The binder covers a mostly helical surface of an RNA-binding protein from Leptotrichiaceae, where aromatic and aliphatic side chains lie among charged and polar ones. It is a minibinder of 76 residues, and each round makes one or more substitutions in the parent sequence, the best design so far. All structures and binding outcomes here are computed, not measured.

Target sequence: MSKYLKTVSFWIDELIQDKDKYEIKEETQGKNLNIYVDVQKSCMGKIIGRNGNIITAIRNQINTISKKDKMNVKIIVKDI

Starting binder: MKVEEFIKLKFSIVESVLKDVGDEEMRNRLARGILANFYIEFDDESIAIKAMLEFAKELGLDEEFVKSVIKRVEEQ

Folding the sequences together gives this model.
Amino acid sequence: MSKYLKTVSFWIDELIQDKDKYEIKEETQGKNLNIYVDVQKSCMGKIIGRNGNIITAIRNQINTISKKDKMNVKIIVKDI
Amino acid sequence: MKVEEFIKLKFSIVESVLKDVGDEEMRNRLARGILANFYIEFDDESIAIKAMLEFAKELGLDEEFVKSVIKRVEEQ
């Protein structure tokens, strides 16, 4: 489990607090890492936040790590 | 980058989001995520804990709050 997946998983678990309502996985190809966050539709607002402010904060925090590591990290949120 | 500069960078990125969240519980949830990010990001545990404590202090959160985050990250 990469440190990016650990960090994102921690945030999603904090926001939803029910592991049955989300799934998270990562996909790596070279310097590109995709983190897929599949959440129940009713939980999307908890991840996105008002005006996207929560998901933006999460992405910004991940970018401080990924820039240091010279990795391209994308967080992809979808309802299931 | 020095620990102090890194703390200020992390705080400046999320400060407006934390201020816009009127719900104290949701603010604390976001704060726990940021603290976990500090713990996971730094290779040196003592540096990580120092950064976490300084960030928590800026938000009025105590050492027990930080310890609970560390415990949970380690159980992950």
């Amino acid at each position: 489990m990469s440190k990016y997946l650990k960090t994102v998983s921690f945030w999603i678990d904090e926001l939803i607090q029910d592991k049955d309502k989300y799934e998270i996985k990562e996909e790596t190809q070279g310097k590109n890492l995709n983190i897929y966050v599949d959440v129940q539709k009713s939980c999307m607002g908890k991840i996105i936040g008002r005006n996207g402010n929560i998901i933006t904060a999460i992405r910004n925090q991940i970018n401080t790590i990924s820039k240091k590591d010279k990795m391209n990290v994308k967080i992809i949120v979808k309802d299931i | 980058m020095k620990v102090e500069e890194f703390i200020k960078l992390k705080f400046s990125i999320v400060e407006s989001v934390l201020k816009d969240v009127g719900d104290e519980e949701m603010r604390n949830r976001l704060a726990r995520g940021i603290l976990a990010n500090f713990y996971i990001e730094f290779d040196d545990e003592s540096i990580a804990i120092k950064a976490m404590l300084e960030f928590a202090k800026e938000l009025g959160l105590d050492e027990e709050f930080v310890k609970s985050v560390i415990k949970r990250v380690e159980e992950q």

Binder R72, in helix 4, rests against target F10 and E14 and forms salt bridges with D13 and E14. Is predicted binding preserved, improved, or reduced following R72V? Greatly reduced. The variant has no reliable placement on the target, probably because valine is short and cannot pair with the two acids.

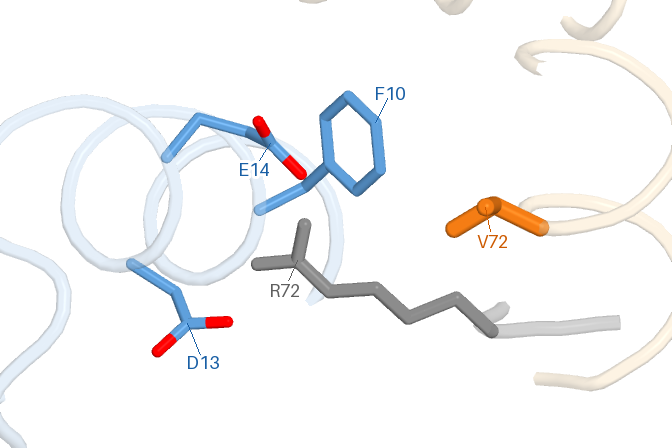
R72V beside target F10, D13 and E14, with the old side chain gray, the new one orange and target residues blue. In every panel, a dashed line is a polar contact in that particular model; the discussion ignores those that don't recur across predictions.

Binder K10 in helix 1 hydrogen-bonds to target Q61 and T64, loop residue D20 grazes target N53, and A36 in helix 2 lies against target F10. Are K10E, D20E and A36I together likely to strengthen binding? No, they are predicted to weaken it. The complex becomes uncertain. Isoleucine may crowd the target's ring, but the three effects cannot be separated.

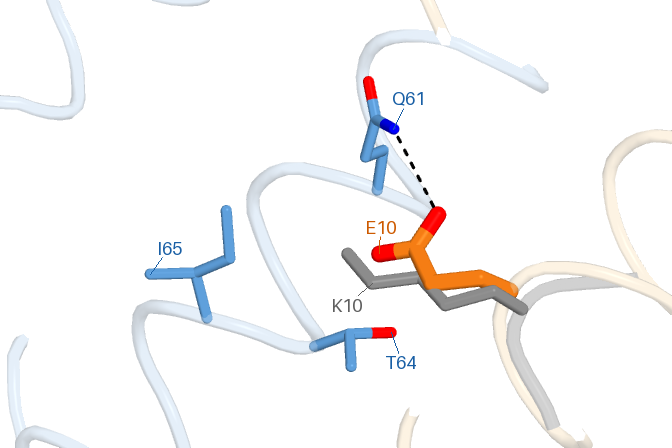
K10E with target Q61, T64 and I65.

In binder helix 2, R32 forms a salt bridge with target E14, and E41 touches target I65. Is R32L with E41D beneficial, detrimental, or neutral? Strongly detrimental in the prediction, with no dependable binding arrangement. Leucine gives up a charge pair and aspartate has less reach than glutamate, so either could contribute.

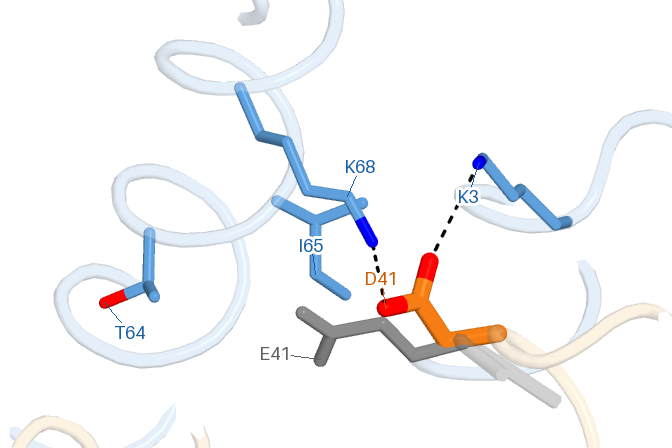
E41D with target K3, T64, I65 and K68.

Is predicted binding preserved, improved, or reduced following R72Y, which replaces the binder arginine that meets target F10, D13 and E14? Sharply reduced. The binder's position is unresolved. Tyrosine offers bulk and a ring, but these apparently cannot replace a flexible, positive side chain beside two carboxylates.

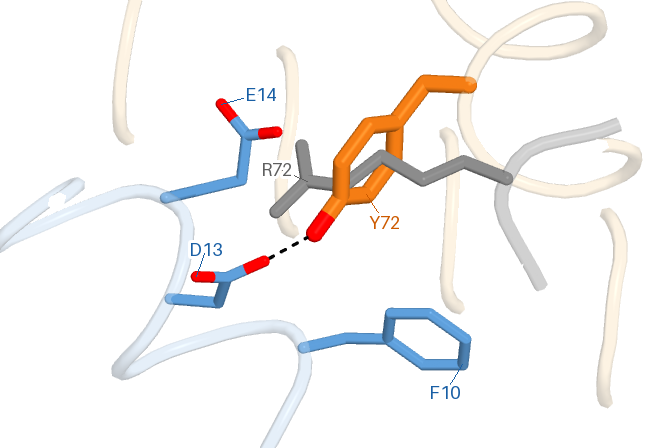
R72Y with target F10, D13 and E14.

Binder M26, in helix 2, only brushes target L15. Is M26E likely to strengthen binding? No, it is expected to weaken it greatly, and no trustworthy complex emerges. So light a contact hardly explains the loss, although a charge next to leucine may be costly to strip of water.

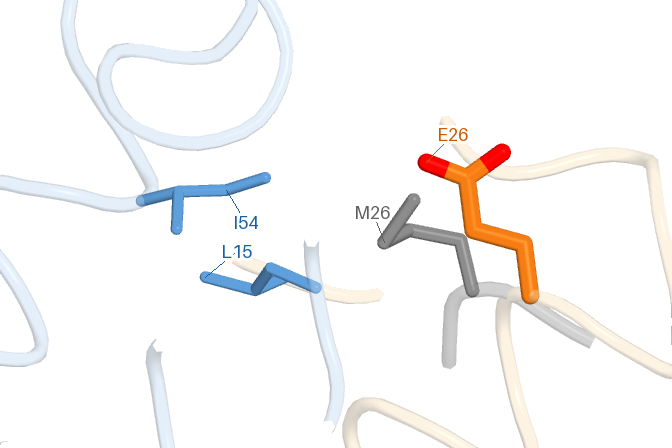
M26E with target L15 and I54.

The binder's R72 still lies against target F10 and pairs with D13 and E14. Which word fits R72K: beneficial, detrimental, or neutral? Beneficial, as modelled, and the variant becomes the parent sequence. Lysine keeps those contacts and adds packing against target D13, while binder R29 settles against target Q17. Of the replacements tried here, only lysine retains the positive charge, which suggests that the acidic pair needs it.

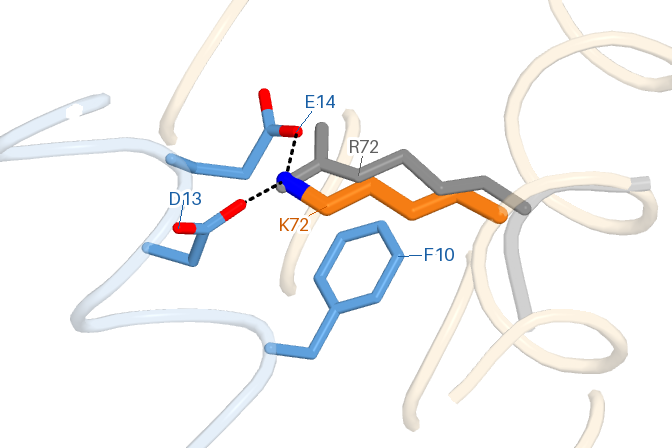
R72K with target F10, D13 and E14.

The methyl group of binder A36 sits against target F10. Is A36V likely to strengthen binding? No, predicted binding is far weaker. The binder can no longer be placed with confidence. Valine branches close to the backbone and probably needs more room than the ring leaves, and it also favors a helix less than alanine does.

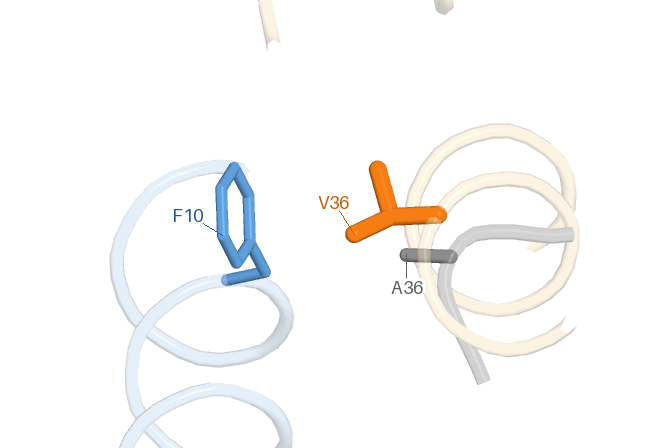
A36V with target F10.

Binder I13 in helix 1 touches target N60, and I34 in helix 2 touches target Q61. Is modelled binding preserved, improved, or reduced following I13H and I34H? Much reduced, leaving no clear bound arrangement. Two polar rings in place of aliphatic side chains may disturb packing at the interface or within the binder, though neither can be singled out.

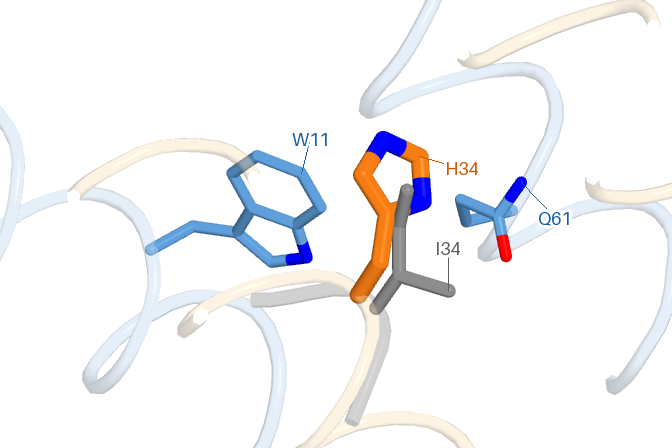
I34H with target W11 and Q61.

In the current parent sequence, E41 touches target I65 and forms a salt bridge with K68. Is E41H beneficial, detrimental, or neutral? Strongly beneficial by the prediction, and it is carried forward. Histidine fits against target K3 and I65 and hydrogen-bonds to T7. A ring that both packs and bonds seems to suit this spot well enough to outweigh losing the salt bridge, along with the hydrogen bond from binder K10 to target Q61.

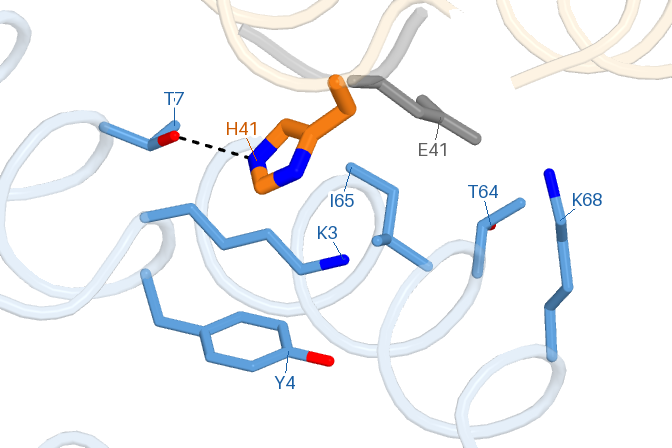
E41H with target K3, Y4, T7, T64, I65 and K68.

Along binder helix 2, G33 skims target F10, W11 and Q61, A36 meets target F10, and I40 lies across target K3, K6 and T7. Is predicted binding preserved, improved, or reduced following G33S, A36S and I40L? Greatly reduced. No reliable new contacts can be read. Burying a hydroxyl or reshaping the side chain at position 40 could spoil a close fit, but the cause is not isolated.

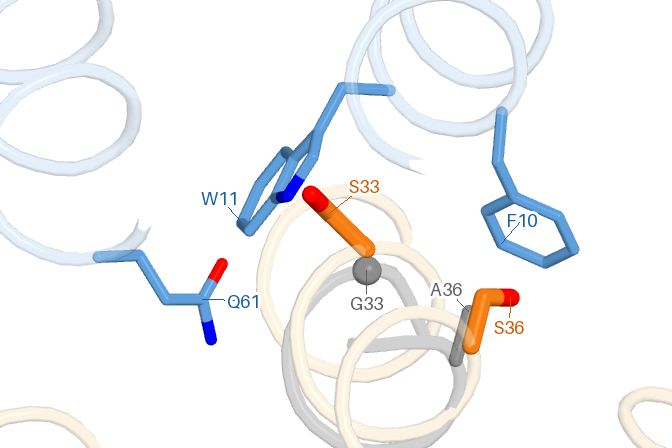
G33S and A36S with target F10, W11 and Q61, the variant laid onto the earlier design's pose.

Binder I13 now has no consistent target partner, while R29 in helix 2 touches target E14 and hydrogen-bonds to Q17. Are I13V and R29S likely to strengthen binding? No, they are computed to weaken it. Serine hydrogen-bonds to the side chain and backbone of target E14, and valine grazes target N60. The target's Q17 loses this partner, however, and binder L30 leaves target I54, losses that may outweigh the new bonds.

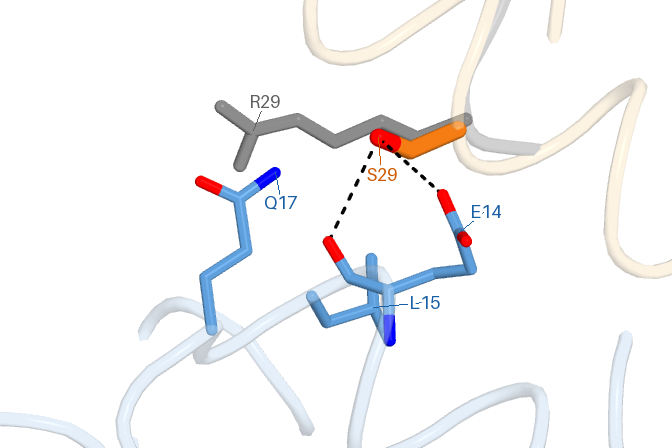
R29S with target E14, L15 and Q17.

Binder G33 lightly touches target F10, W11 and Q61, and binder N37 rests on target T7 and Q61. At the binder's end, Q76 touches target F10 and hydrogen-bonds to the backbone of K6 and F10. Are G33S, N37A and Q76M together beneficial, detrimental, or neutral? Beneficial in the model, so all three enter the parent sequence. Serine sits against target F10 and W11, alanine keeps the Q61 contact, and methionine lies along K6, S9 and F10. Binder L30 loses its packing with target I54, as does binder K72 with target D13. A closer fit around the aromatic rings may explain the gain, which belongs to the set as a whole.

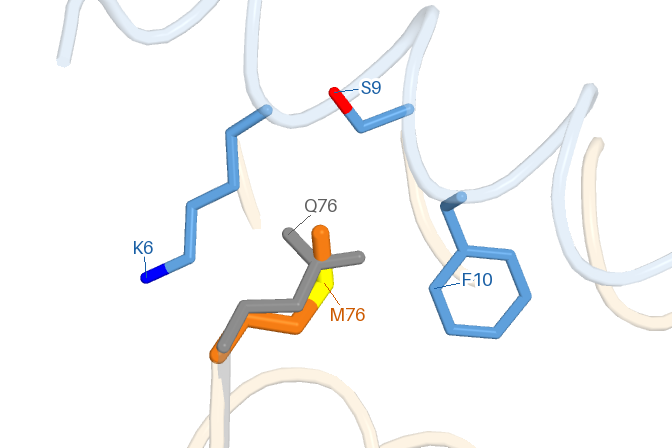
Q76M with target K6, S9 and F10.

Binder V73, in helix 4, also meets target F10. Is predicted binding preserved, improved, or reduced following V73Q? Severely reduced. Glutamine still touches the ring, but binder R32, H41 and M76 lose packing with target F10, Y4 and K6, respectively. A longer, polar side chain here probably unsettles the surrounding fit.

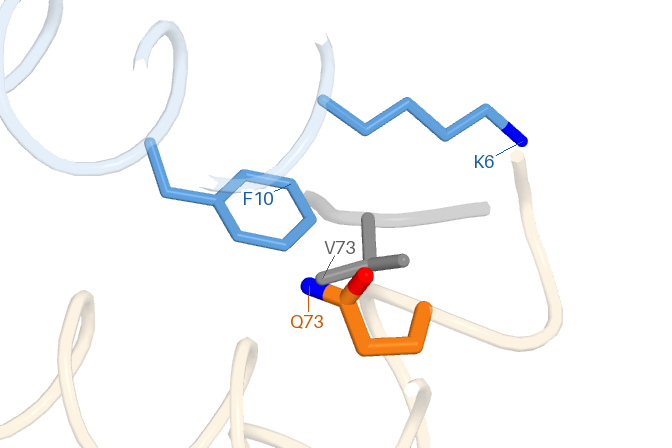
V73Q with target K6 and F10.

Binder I13 makes no lasting contact with the target. Is I13V alone likely to strengthen binding? No, it is predicted to be about neutral, and the parent sequence stays. Valine just reaches target A57, while binder V69 loses contact with target F10. Trimming a side chain that does little at the interface plausibly costs little.

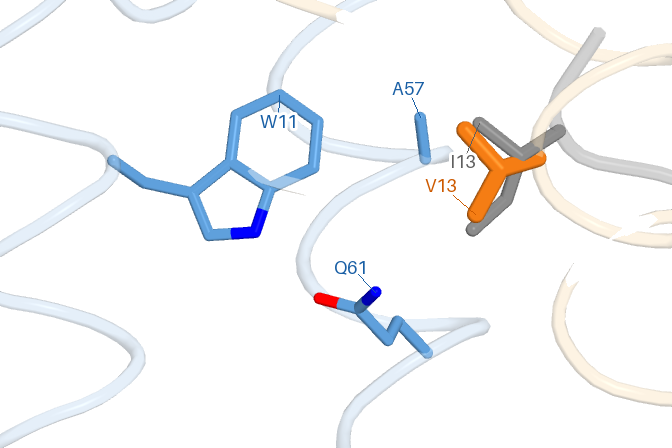
I13V with target W11, A57 and Q61.

Binder D62 sits in a loop without a regular target partner. Is D62T beneficial, detrimental, or neutral? Roughly neutral, as computed, and it is not kept. Threonine finds no partner either, which probably explains why removing the charge matters so little.

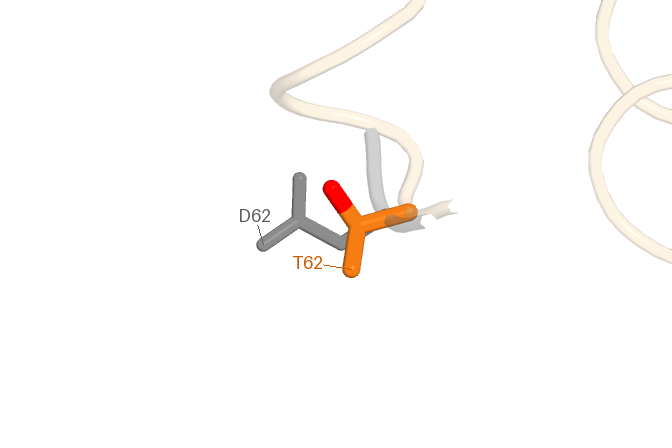
D62T, with no target residue close enough to be drawn.

Binder L30, in helix 2, now leans on target W11. Is predicted binding preserved, improved, or reduced following L30I? Preserved, and the parent sequence keeps leucine. Isoleucine touches target I54 as well as W11, yet the two similar hydrophobic side chains appear to serve about equally well.

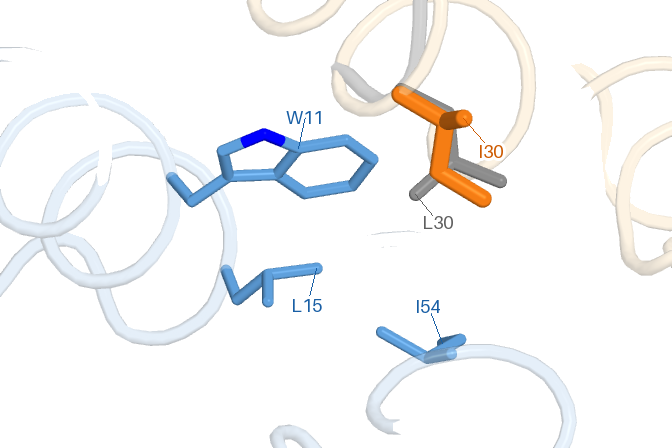
L30I with target W11, L15 and I54.

Binder S33 nestles against target F10 and W11. Is S33D likely to strengthen binding? No, it is expected to weaken it greatly. The bound arrangement becomes unreliable. A site that accommodates glycine or serine probably has too little room, or too little water, for a carboxylate against two aromatic side chains.

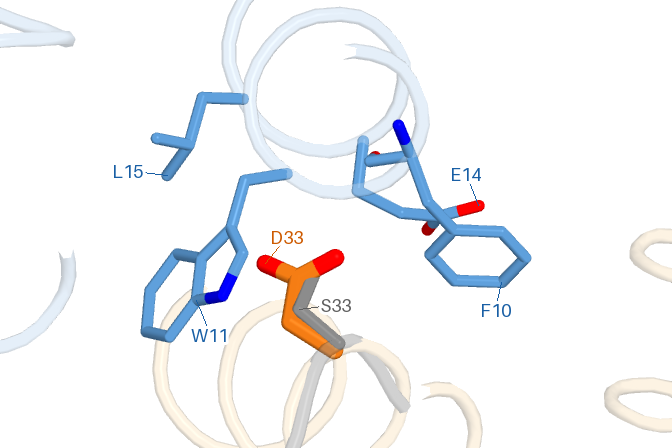
S33D with target F10, W11, E14 and L15.

In binder helix 1, neither K10 nor I13 now holds a steady contact with the target. Is K10E with I13V beneficial, detrimental, or neutral? Beneficial by the prediction, and both are kept. Glutamate hydrogen-bonds to target Q61, and valine fits against W11 and Q61. More of the helix engages: binder E5 forms a salt bridge with target K68, L9 meets target I65, and S16 makes a backbone hydrogen bond with target N53. Binder L30 and A37 lose their packing with target W11 and Q61, respectively.

Since I13V alone is neutral in the same parent sequence, the gain seems to need K10E, alone or in cooperation with valine. The earlier loss involving K10E comes with different companion substitutions and a different parent sequence, a reminder that a group's result is no verdict on each member.

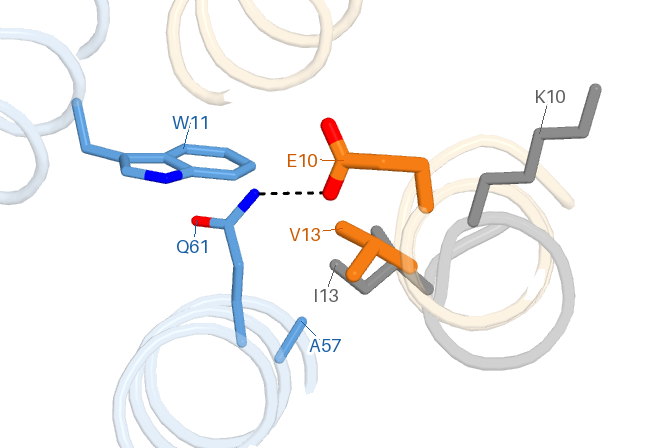
I13V and K10E with target W11, A57 and Q61.

The best design carries K10E, I13V, G33S, N37A, E41H, R72K and Q76M. Its predicted binding is far better than that of the starting binder, and its interface is modelled with confidence.

Final binder: MKVEEFIKLEFSVVESVLKDVGDEEMRNRLARSILAAFYIHFDDESIAIKAMLEFAKELGLDEEFVKSVIKKVEEM

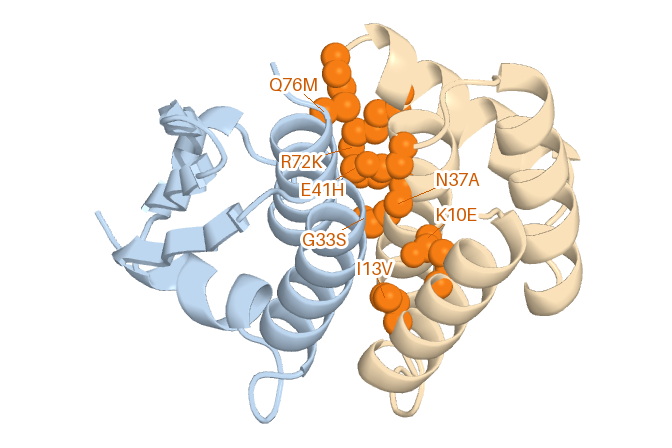
The whole final complex, with the target pale blue, the binder pale orange and side chains that differ from the start as orange spheres.

The predictions favor a binder that closely surrounds target F10 and W11. That means small side chains at binder positions 33 and 36, serine and alanine in the best design, with nonpolar ones around them: V13 and I34 against target W11, and V69, V73 and M76 against target F10. Beside these rings, target D13 and E14 are best met by positive charge, with lysine preferred at binder position 72 and arginine retained at 32. Binder R29 supplies the reach to target Q17.

The largest predicted gain from one substitution comes from histidine at binder position 41, which in the final complex touches target K3, Y4 and I65 and hydrogen-bonds to T7. Next to it, binder I40 covers target K3, K6 and T7. At the start of the binder, the favored design places nonpolar M1, F6 and L9 around target I65, with E10 bonding to target Q61 and E5 pairing with target K68.

The predictions argue against uncharged replacements at binder position 72, branching at 36, acidic side chains at 26 or 33, and a longer polar residue at 73. Swapping leucine for isoleucine at 30, or aspartate for threonine in the loop at 62, is expected to make little difference.